Q: What is the target, and where does the binder sit on it?

A: It is a cytoplasmic protein from Bacillales. The binder, an antibody Fv, covers a mostly helical site where hydrophobic and polar side chains mix. All structures and binding outcomes here come from a structure prediction model, and none is measured experimentally.

Q: The target sequence is: MIKKQAILLNQCVAQVKGNVVSDMDGEKVMLSIKNGKYYNLGKMGGVIWELIEKPISVTELVTTLISEYEVEQLQCEGQVLSFLEMLLEEELVEVK

The starting design is: VH: EVQLVESGAEVKKPGSSVKVSCKASGGTFLDDAFSWVRQAPGQGLEWMGRIFPFFGFARYAQKFQGRVTITADESTSTAYMELSSLRSEDTAVYYCAREVYKKRDPIIEYWGQGTTVTVSS VL: QSALTQPASVSGSLGQSVTISCTGTSSDIGDDNVVSWYQQHPGKAPNLMIYDTNRPSGVSNRFSGSKSGNTASLTISGLQAEDEADYYCSSEISVGIYVFGGGTKLTVL

Here is the predicted structure of the unmutated complex.
């Protein structure tokens, strides 16, 4: 039913505004008023959430994460894209 | 060499919970995702859910939403699956599976040995 | 939730070829969905045989995968006795959500 929507590495992504976000012991918990749901983004999801407050390309986002964490480029790209696409399905991010 | 070693067989009563562990070795734990797949006696494979340990983010099959919790512990390279409110039809072998990215797609490539969970009075 | 349809069983003689089908909706099996195939012998964990049209290292070149329309196919040529097993297809039907087909028992005659 829900089709997979691809985000390209050179595209920019940004937060959809209007969600309520709280820090809870280093993790971000979000309430989407539109969706009527809570989302636990976790610690690394919270880091990505902060990085996409303003539009940023997926390439720049991955570069930032690789510079700070022990992950391989290909795997980081795949995981970041998967995470962003899940957020896009929930209408929490937008592609610019 | 990638290996997945699951915790031992369990016998549980209806209404209780079970938590199965999956210790991963080889590769980089944060690079991959981990799925849980079960198989009831004489039945096919049934995907339950997955976690991305890098994010701590999990997705679940609709059938198990509300009863299953999948977590990961980076410090021990271990994934966990907890299934609550057990019933006799939850009797099955529970597999953990490690997903490796091939370009943009995570592919289930490595399987644990399976953990037999038997639910009986 | 969507389901992938496989025949319950197929059979073939030693040395022949067989094809196992896996059919879904356009959202379950389409251009953007990677279909994988797993072999399972009794009492053993599944083993990855094919992802999309690719063969993992160590898998015999007698195994091949294809996809046309909303049907994926696993073809096993030169059937051998050890090929007798259950075979499952899978697809990621939306981001982070997988489904397995019902499985096909292959009998080698």
């Amino acid at each position: 039913m829900i089709k997979k929507q691809a985000i390209l590495l050179n595209q920019c992504v940004a937060q959809v505004k209007g969600n309520v976000v709280s820090d809870m012991d280093g993790e971000k918990v979000m309430l989407s008023i539109k969706n009527g749901k809570y989302y636990n983004l976790g610690k690394m999801g919270g880091v990505i959430w902060e990085l996409i407050e303003k539009p940023i390309s997926v390439t720049e986002l991955v570069t930032t994460l690789i510079s700070e964490y022990e992950v391989e480029q290909l795997q980081c790209e795949g995981q970041v894209l998967s995470f962003l696409e899940m957020l896009l399905e929930e209408e929490l991010v937008e592609v610019k | 060499e990638v290996q997945l070693v699951e915790s031992g067989a369990e016998v549980k009563k209806p209404g209780s919970s079970v938590k199965v562990s999956c210790k991963a070795s080889g590769g980089t734990f944060l690079d991959d995702a981990f799925s849980w797949v079960r198989q009831a006696p004489g039945q096919g494979l049934e995907w339950m859910g997955r976690i991305f340990p890098f994010f701590g983010f999990a997705r679940y099959a609709q059938k198990f939403q509300g009863r299953v919790t999948i977590t990961a512990d980076e410090s021990t390279s271990t994934a966990y699956m907890e299934l609550s409110s057990l019933r006799s039809e939850d009797t099955a072998v529970y597999y953990c599976a490690r997903e490796v990215y091939k370009k943009r797609d995570p592919i289930i490539e490595y399987w644990g040995q399976g953990t037999t969970v038997t639910v009986s009075s | 939730q969507s389901a992938l349809t496989q025949p319950a069983s197929v059979s073939g003689s030693l040395g022949q070829s067989v094809t196992i089908s896996c059919t879904g909706t356009s959202s379950d099996i389409g251009d953007d969905n990677v279909v994988s195939w797993y072999q399972q012998h009794p009492g053993k964990a599944p083993n990855l045989m094919i992802y999309d049209t690719n063969r993992p290292s160590g898998v015999s070149n007698r195994f091949s995968g294809s996809k046309s329309g909303n049907t994926a196919s696993l073809t096993i040529s030169g059937l051998q006795a050890e090929d007798e097993a259950d075979y499952y297809c899978s697809s990621e039907i939306s981001v982070g959500i997988y489904v397995f087909g019902g499985g096909t028992k292959l009998t080698v005659l």

How do they meet?

A: With each chain numbered sequentially, VH Phe52, Phe54, Phe55 and Phe57 in CDR-H2 cover a patch including target Met44, Phe83 and Met86. CDR-H1 meets target Glu72, Gln75 and Gln79, while CDR-H3 and CDR-L3 reach target Lys4, Ser82 and Glu85.

Q: What does mutating VL glutamate 92 to tryptophan do?

A: The candidate is predicted to bind worse, so the start remains the current lead. Glu92, in CDR-L3, forms a salt bridge with target Lys4. Tryptophan cannot, but its placement is too uncertain to establish the cause.

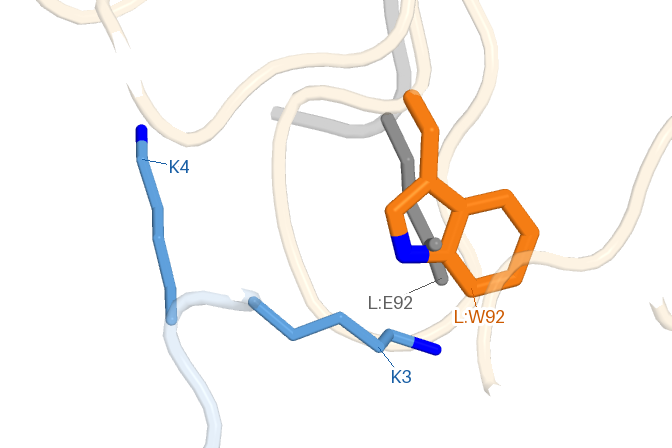
VL glutamate 92 to tryptophan near target Lys3 and Lys4, with the old side chain gray, the new one orange and target residues blue. Here and below, any dashes link polar atoms that lie close in one sampled model; the text counts only contacts that most of the models share.

Q: And VH phenylalanine 57 to threonine?

A: This is also predicted to bind worse and is dropped. Phe57 rests against target Phe83 and Met86. Small, polar threonine probably covers them poorly, though there is no reliable pose to confirm it.

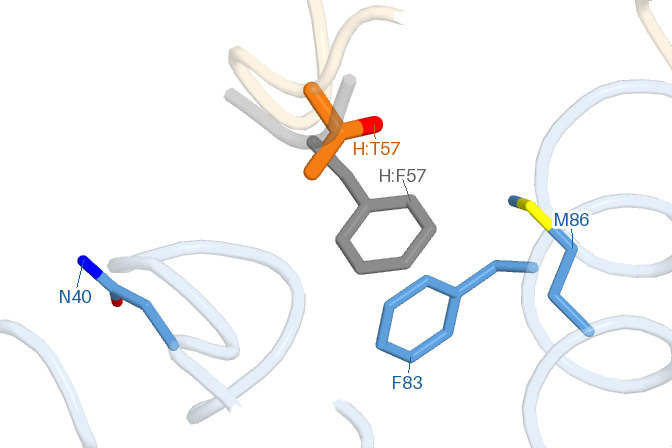
VH phenylalanine 57 to threonine, with target Asn40, Phe83 and Met86.

Q: What about VH phenylalanine 55 to leucine?

A: Predicted to bind better, it becomes the current lead. The ring touches target Met44, Ile48, Gln79, Val80 and Phe83. Leucine keeps the Phe83 contact, and its backbone hydrogen-bonds to the backbone of target Met44 and Gly45. A smaller hydrophobic residue may let the loop settle more comfortably.

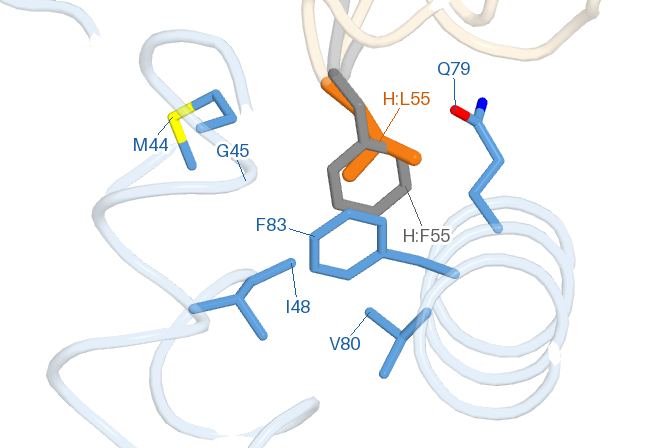
VH phenylalanine 55 to leucine, with target Met44, Gly45 and Phe83.

Q: How about VH phenylalanine 57 to leucine with VL valine 95 to leucine?

A: The pair is predicted to bind worse than the current lead. VH Leu57 keeps target Met86 but loses Leu41 and Phe83, while VL Leu95 touches target Lys4, Glu85 and Met86 just as valine does. VH Leu55 and Tyr101 also lose hydrogen bonds. The missing ring is a plausible cause, but neither mutation is isolated.

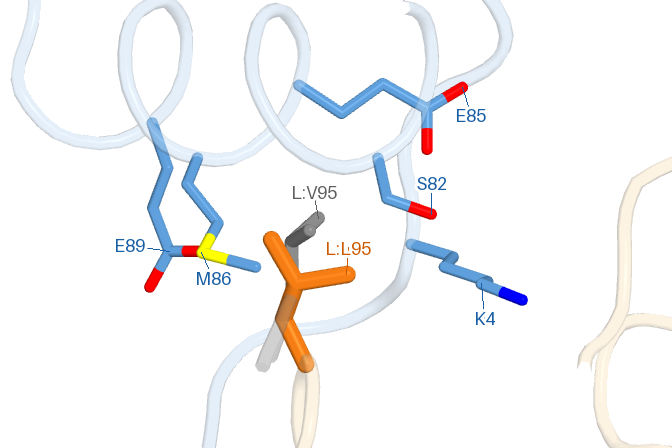
VL valine 95 to leucine, with target Lys4, Glu85 and Met86.

Q: What happens with VH arginine 50 to tyrosine?

A: Predicted binding is about the same, and the current lead stays. Neither residue at this CDR-H2 position makes lasting contact with the target. VH Leu55 loses its bond to target Met44, and VL Val95 its contact with target Met86, at no apparent cost.

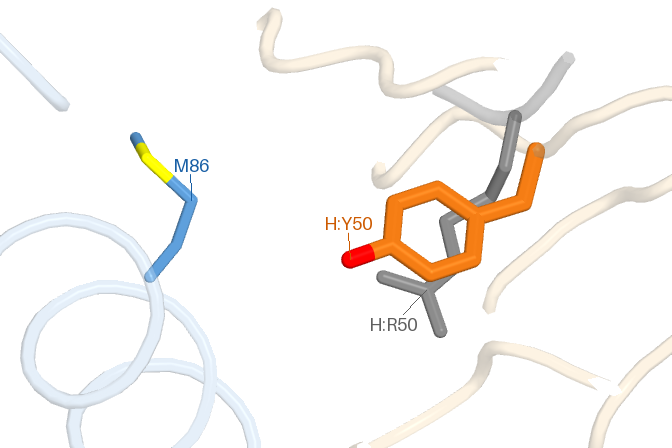
VH arginine 50 to tyrosine, with target Met86.

Q: And VH arginine 104 to histidine?

A: This candidate is predicted to bind better and takes over as the current lead. In CDR-H3, arginine hydrogen-bonds to the backbone of target Ile7 and touches Leu81. Histidine lies against target Leu9, Glu77, Gly78 and Leu81 and hydrogen-bonds to Glu77. The compact side chain may fit this surface more easily, although VH Tyr101 loses its bond to target Gly78.

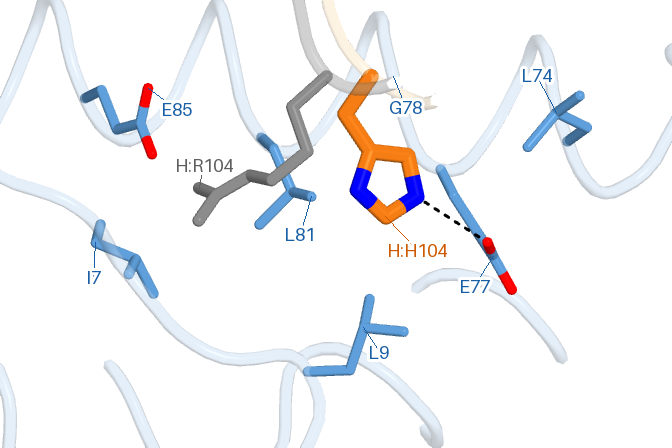
VH arginine 104 to histidine, with target Ile7, Leu9, Glu77 and Leu81.

Q: What of VH phenylalanine 52 to glycine plus VH glycine 56 to threonine?

A: That design is predicted to bind far worse, so neither is kept. Phe52 contacts target Ser82 and Met86, and glycine offers nothing in its place. Thr56 meets target Leu41, whereas Gly56 only grazes Gly42. Removing a ring and moving a flexible glycine could both disturb CDR-H2, and VH Phe54 and Leu55 do lose contacts.

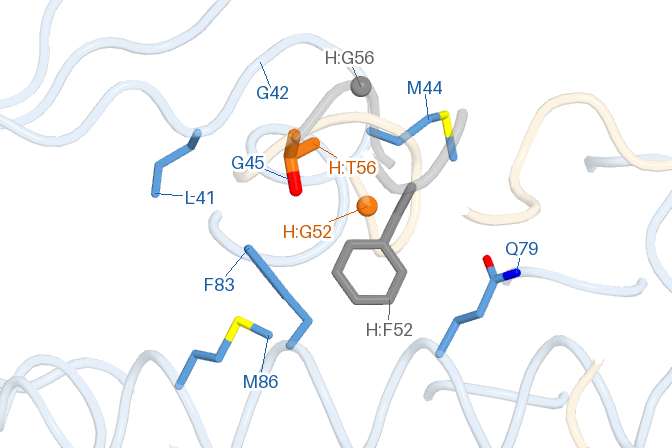
VH phenylalanine 52 to glycine and glycine 56 to threonine, with target Leu41, Gly42 and Met86.

Q: How does VH lysine 102 to isoleucine fare?

A: It is predicted to bind worse, and lysine stays. Neither residue steadily touches the target from this CDR-H3 position, and VH Leu55 even gains contact with target Gln79. The contacts do not explain the result.

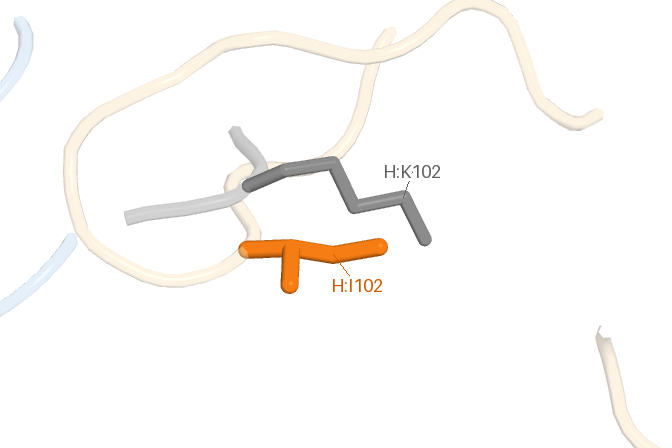
VH lysine 102 to isoleucine, with no target residue close enough to draw.

Q: And VH aspartate 32 to tyrosine with VH alanine 33 to threonine?

A: With both, the Fv is predicted to bind better, and they join the current lead. In CDR-H1, position 32 only brushes target Gln79 before and after, but Thr33 presses against it where alanine has no steady contact. VH Thr28, Phe54 and Leu55 gain contacts with target Glu70, Cys76 and Gln79 respectively, though Leu55 loses its bond to Gly45. Closer packing around Gln79 may help, but the credit belongs to the pair.

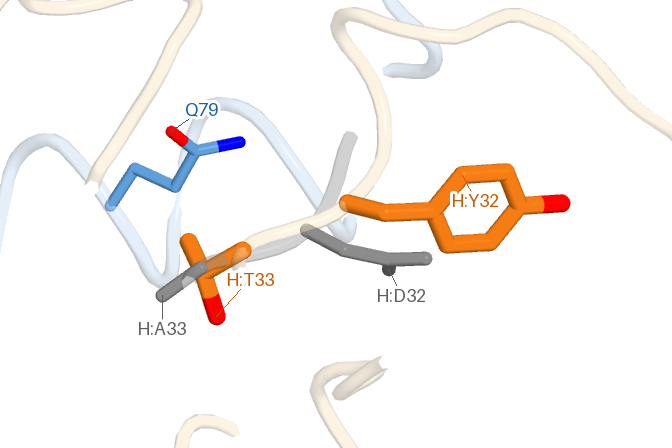
VH aspartate 32 to tyrosine and alanine 33 to threonine, with target Gln79.

Q: What does VH leucine 55 to tyrosine do?

A: The candidate is predicted to bind far worse and is set aside. Leucine touches target Gln79 and Phe83. Tyrosine adds Ile48 and Val80 and hydrogen-bonds to the target backbone, while CDR-H1 contacts around Gln79 rearrange. A bulky, polar-tipped ring may crowd this spot, so extra contacts need not mean a better fit.

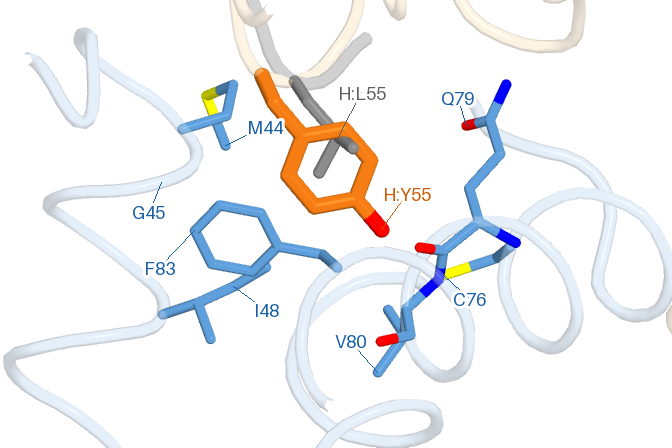
VH leucine 55 to tyrosine, with target Ile48, Gln79, Val80 and Phe83.

Q: And VH tyrosine 101 to isoleucine?

A: It too is predicted to bind far worse, so tyrosine stays. From CDR-H3, Tyr101 lies over target Gly78 and Gln79 and hydrogen-bonds to Ser82. Isoleucine holds target Gln75 and Gly78 but loses Gln79 and Ser82. The position seems to need a flat ring with a polar tip.

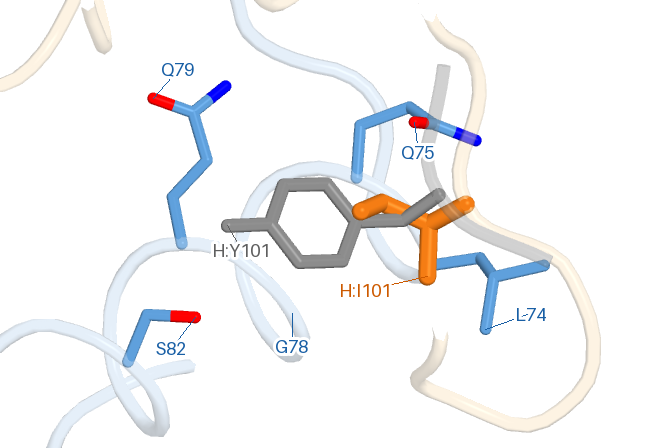
VH tyrosine 101 to isoleucine, with target Gln75, Gly78, Gln79 and Ser82.

Q: What about VH tyrosine 101 to arginine with VL glutamate 92 to serine?

A: The current lead stands, as this pair is predicted to bind far worse. Arg101 hydrogen-bonds to target Ser82 and Gly78 but loses Gln75 and Gln79, and Ser92 gives up the salt bridge to target Lys4. Either could contribute; keeping the Ser82 bond is not enough here.

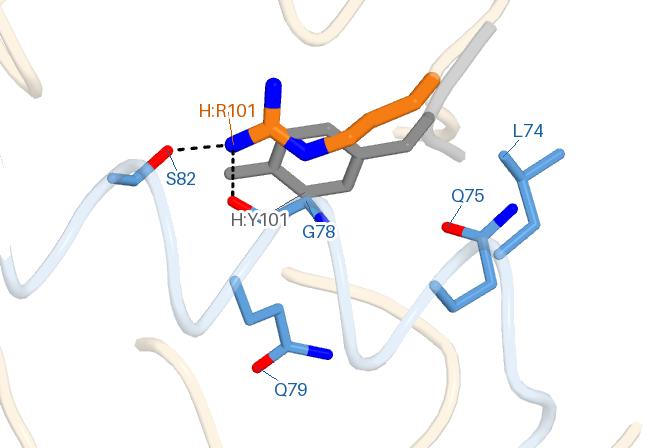
VH tyrosine 101 to arginine, with target Gln75, Gly78, Gln79 and Ser82.

Q: How about VH aspartate 31 to asparagine with VL glutamate 92 to arginine?

A: Predicted binding is essentially unchanged, and neither is carried forward. Asn31 preserves aspartate's contacts with target Glu72 and Gln75 and adds Val71. Arg92 loses target Lys4 and only skims Glu85. The salt bridge therefore looks dispensable, unless Asn31 compensates.

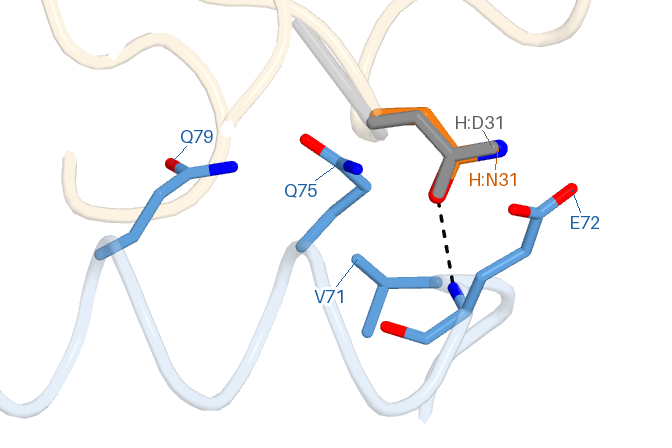
VH aspartate 31 to asparagine, with target Val71, Glu72 and Gln75.

Q: And VH leucine 55 to valine with VH histidine 104 to glutamine?

A: This combination is predicted to bind better, making it the current lead. Val55 keeps target Gln79 and Phe83 and adds Ile48 and Val80. Gln104 gives up target Leu9, Glu77 and Leu81 and scarcely reaches Gln5. Elsewhere, VH Arg59 gains a salt bridge to target Glu89. Compact valine may seat CDR-H2 more snugly, though the mutations' effects cannot be separated.

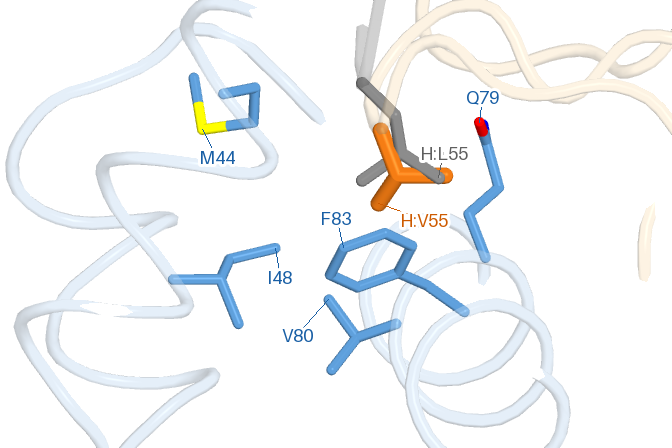
VH leucine 55 to valine, with target Ile48, Gln79, Val80 and Phe83.

Q: What happens with VH leucine 30 to tryptophan and VH phenylalanine 57 to glutamate?

A: The result is predicted to bind far worse and is not kept. Trp30 retains the backbone bond to target Gln79 and adds contact with Val71. Glu57 hydrogen-bonds to target Ser82 and the Phe83 backbone but loses Met86. A charge on this hydrophobic patch is probably costly, although tryptophan may share the blame.

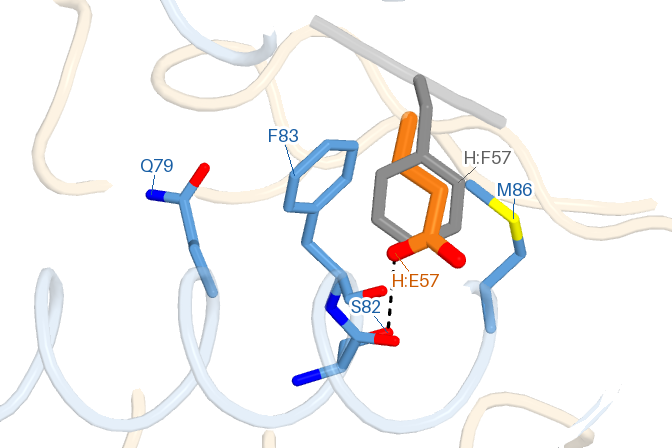
VH phenylalanine 57 to glutamate, with target Ser82, Phe83 and Met86.

Q: Which design comes out best overall?

A: The one carrying VH Tyr32, Thr33, Val55 and Gln104, with VL unchanged. It is predicted to bind far better than the start, with a confidently modelled interface.

Its sequence is: VH: EVQLVESGAEVKKPGSSVKVSCKASGGTFLDYTFSWVRQAPGQGLEWMGRIFPFVGFARYAQKFQGRVTITADESTSTAYMELSSLRSEDTAVYYCAREVYKKQDPIIEYWGQGTTVTVSS VL: QSALTQPASVSGSLGQSVTISCTGTSSDIGDDNVVSWYQQHPGKAPNLMIYDTNRPSGVSNRFSGSKSGNTASLTISGLQAEDEADYYCSSEISVGIYVFGGGTKLTVL

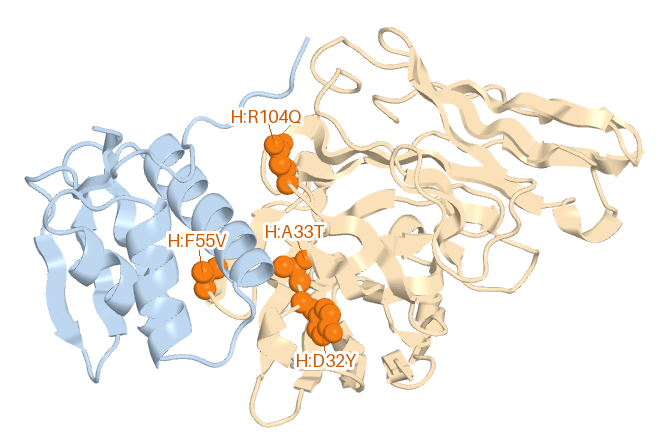
The whole final complex, with the target pale blue, the binder pale orange and side chains that differ from the start as orange spheres.

Q: So what does this target want from a binder?

A: The predictions favor a hydrophobic CDR-H2, with phenylalanines at VH 52, 54 and 57 covering the target from Met44 and Tyr69 across to Phe83 and Met86. At VH 55 they prefer a smaller aliphatic residue, leucine or valine. Around that core, they favor VH Tyr101 reaching target Ser82 and a CDR-H1 close against target Gln79, with VH Arg59 pairing with target Glu89. VH 104 accepts residues shorter than arginine, and its contacts appear less important.

They disfavor aromatic rings at VH 55, especially tyrosine, as well as isoleucine at VH 102 and tryptophan at VL 92. Every candidate that removes the ring at VH 52, 57 or 101, alone or alongside another mutation, is predicted to bind worse.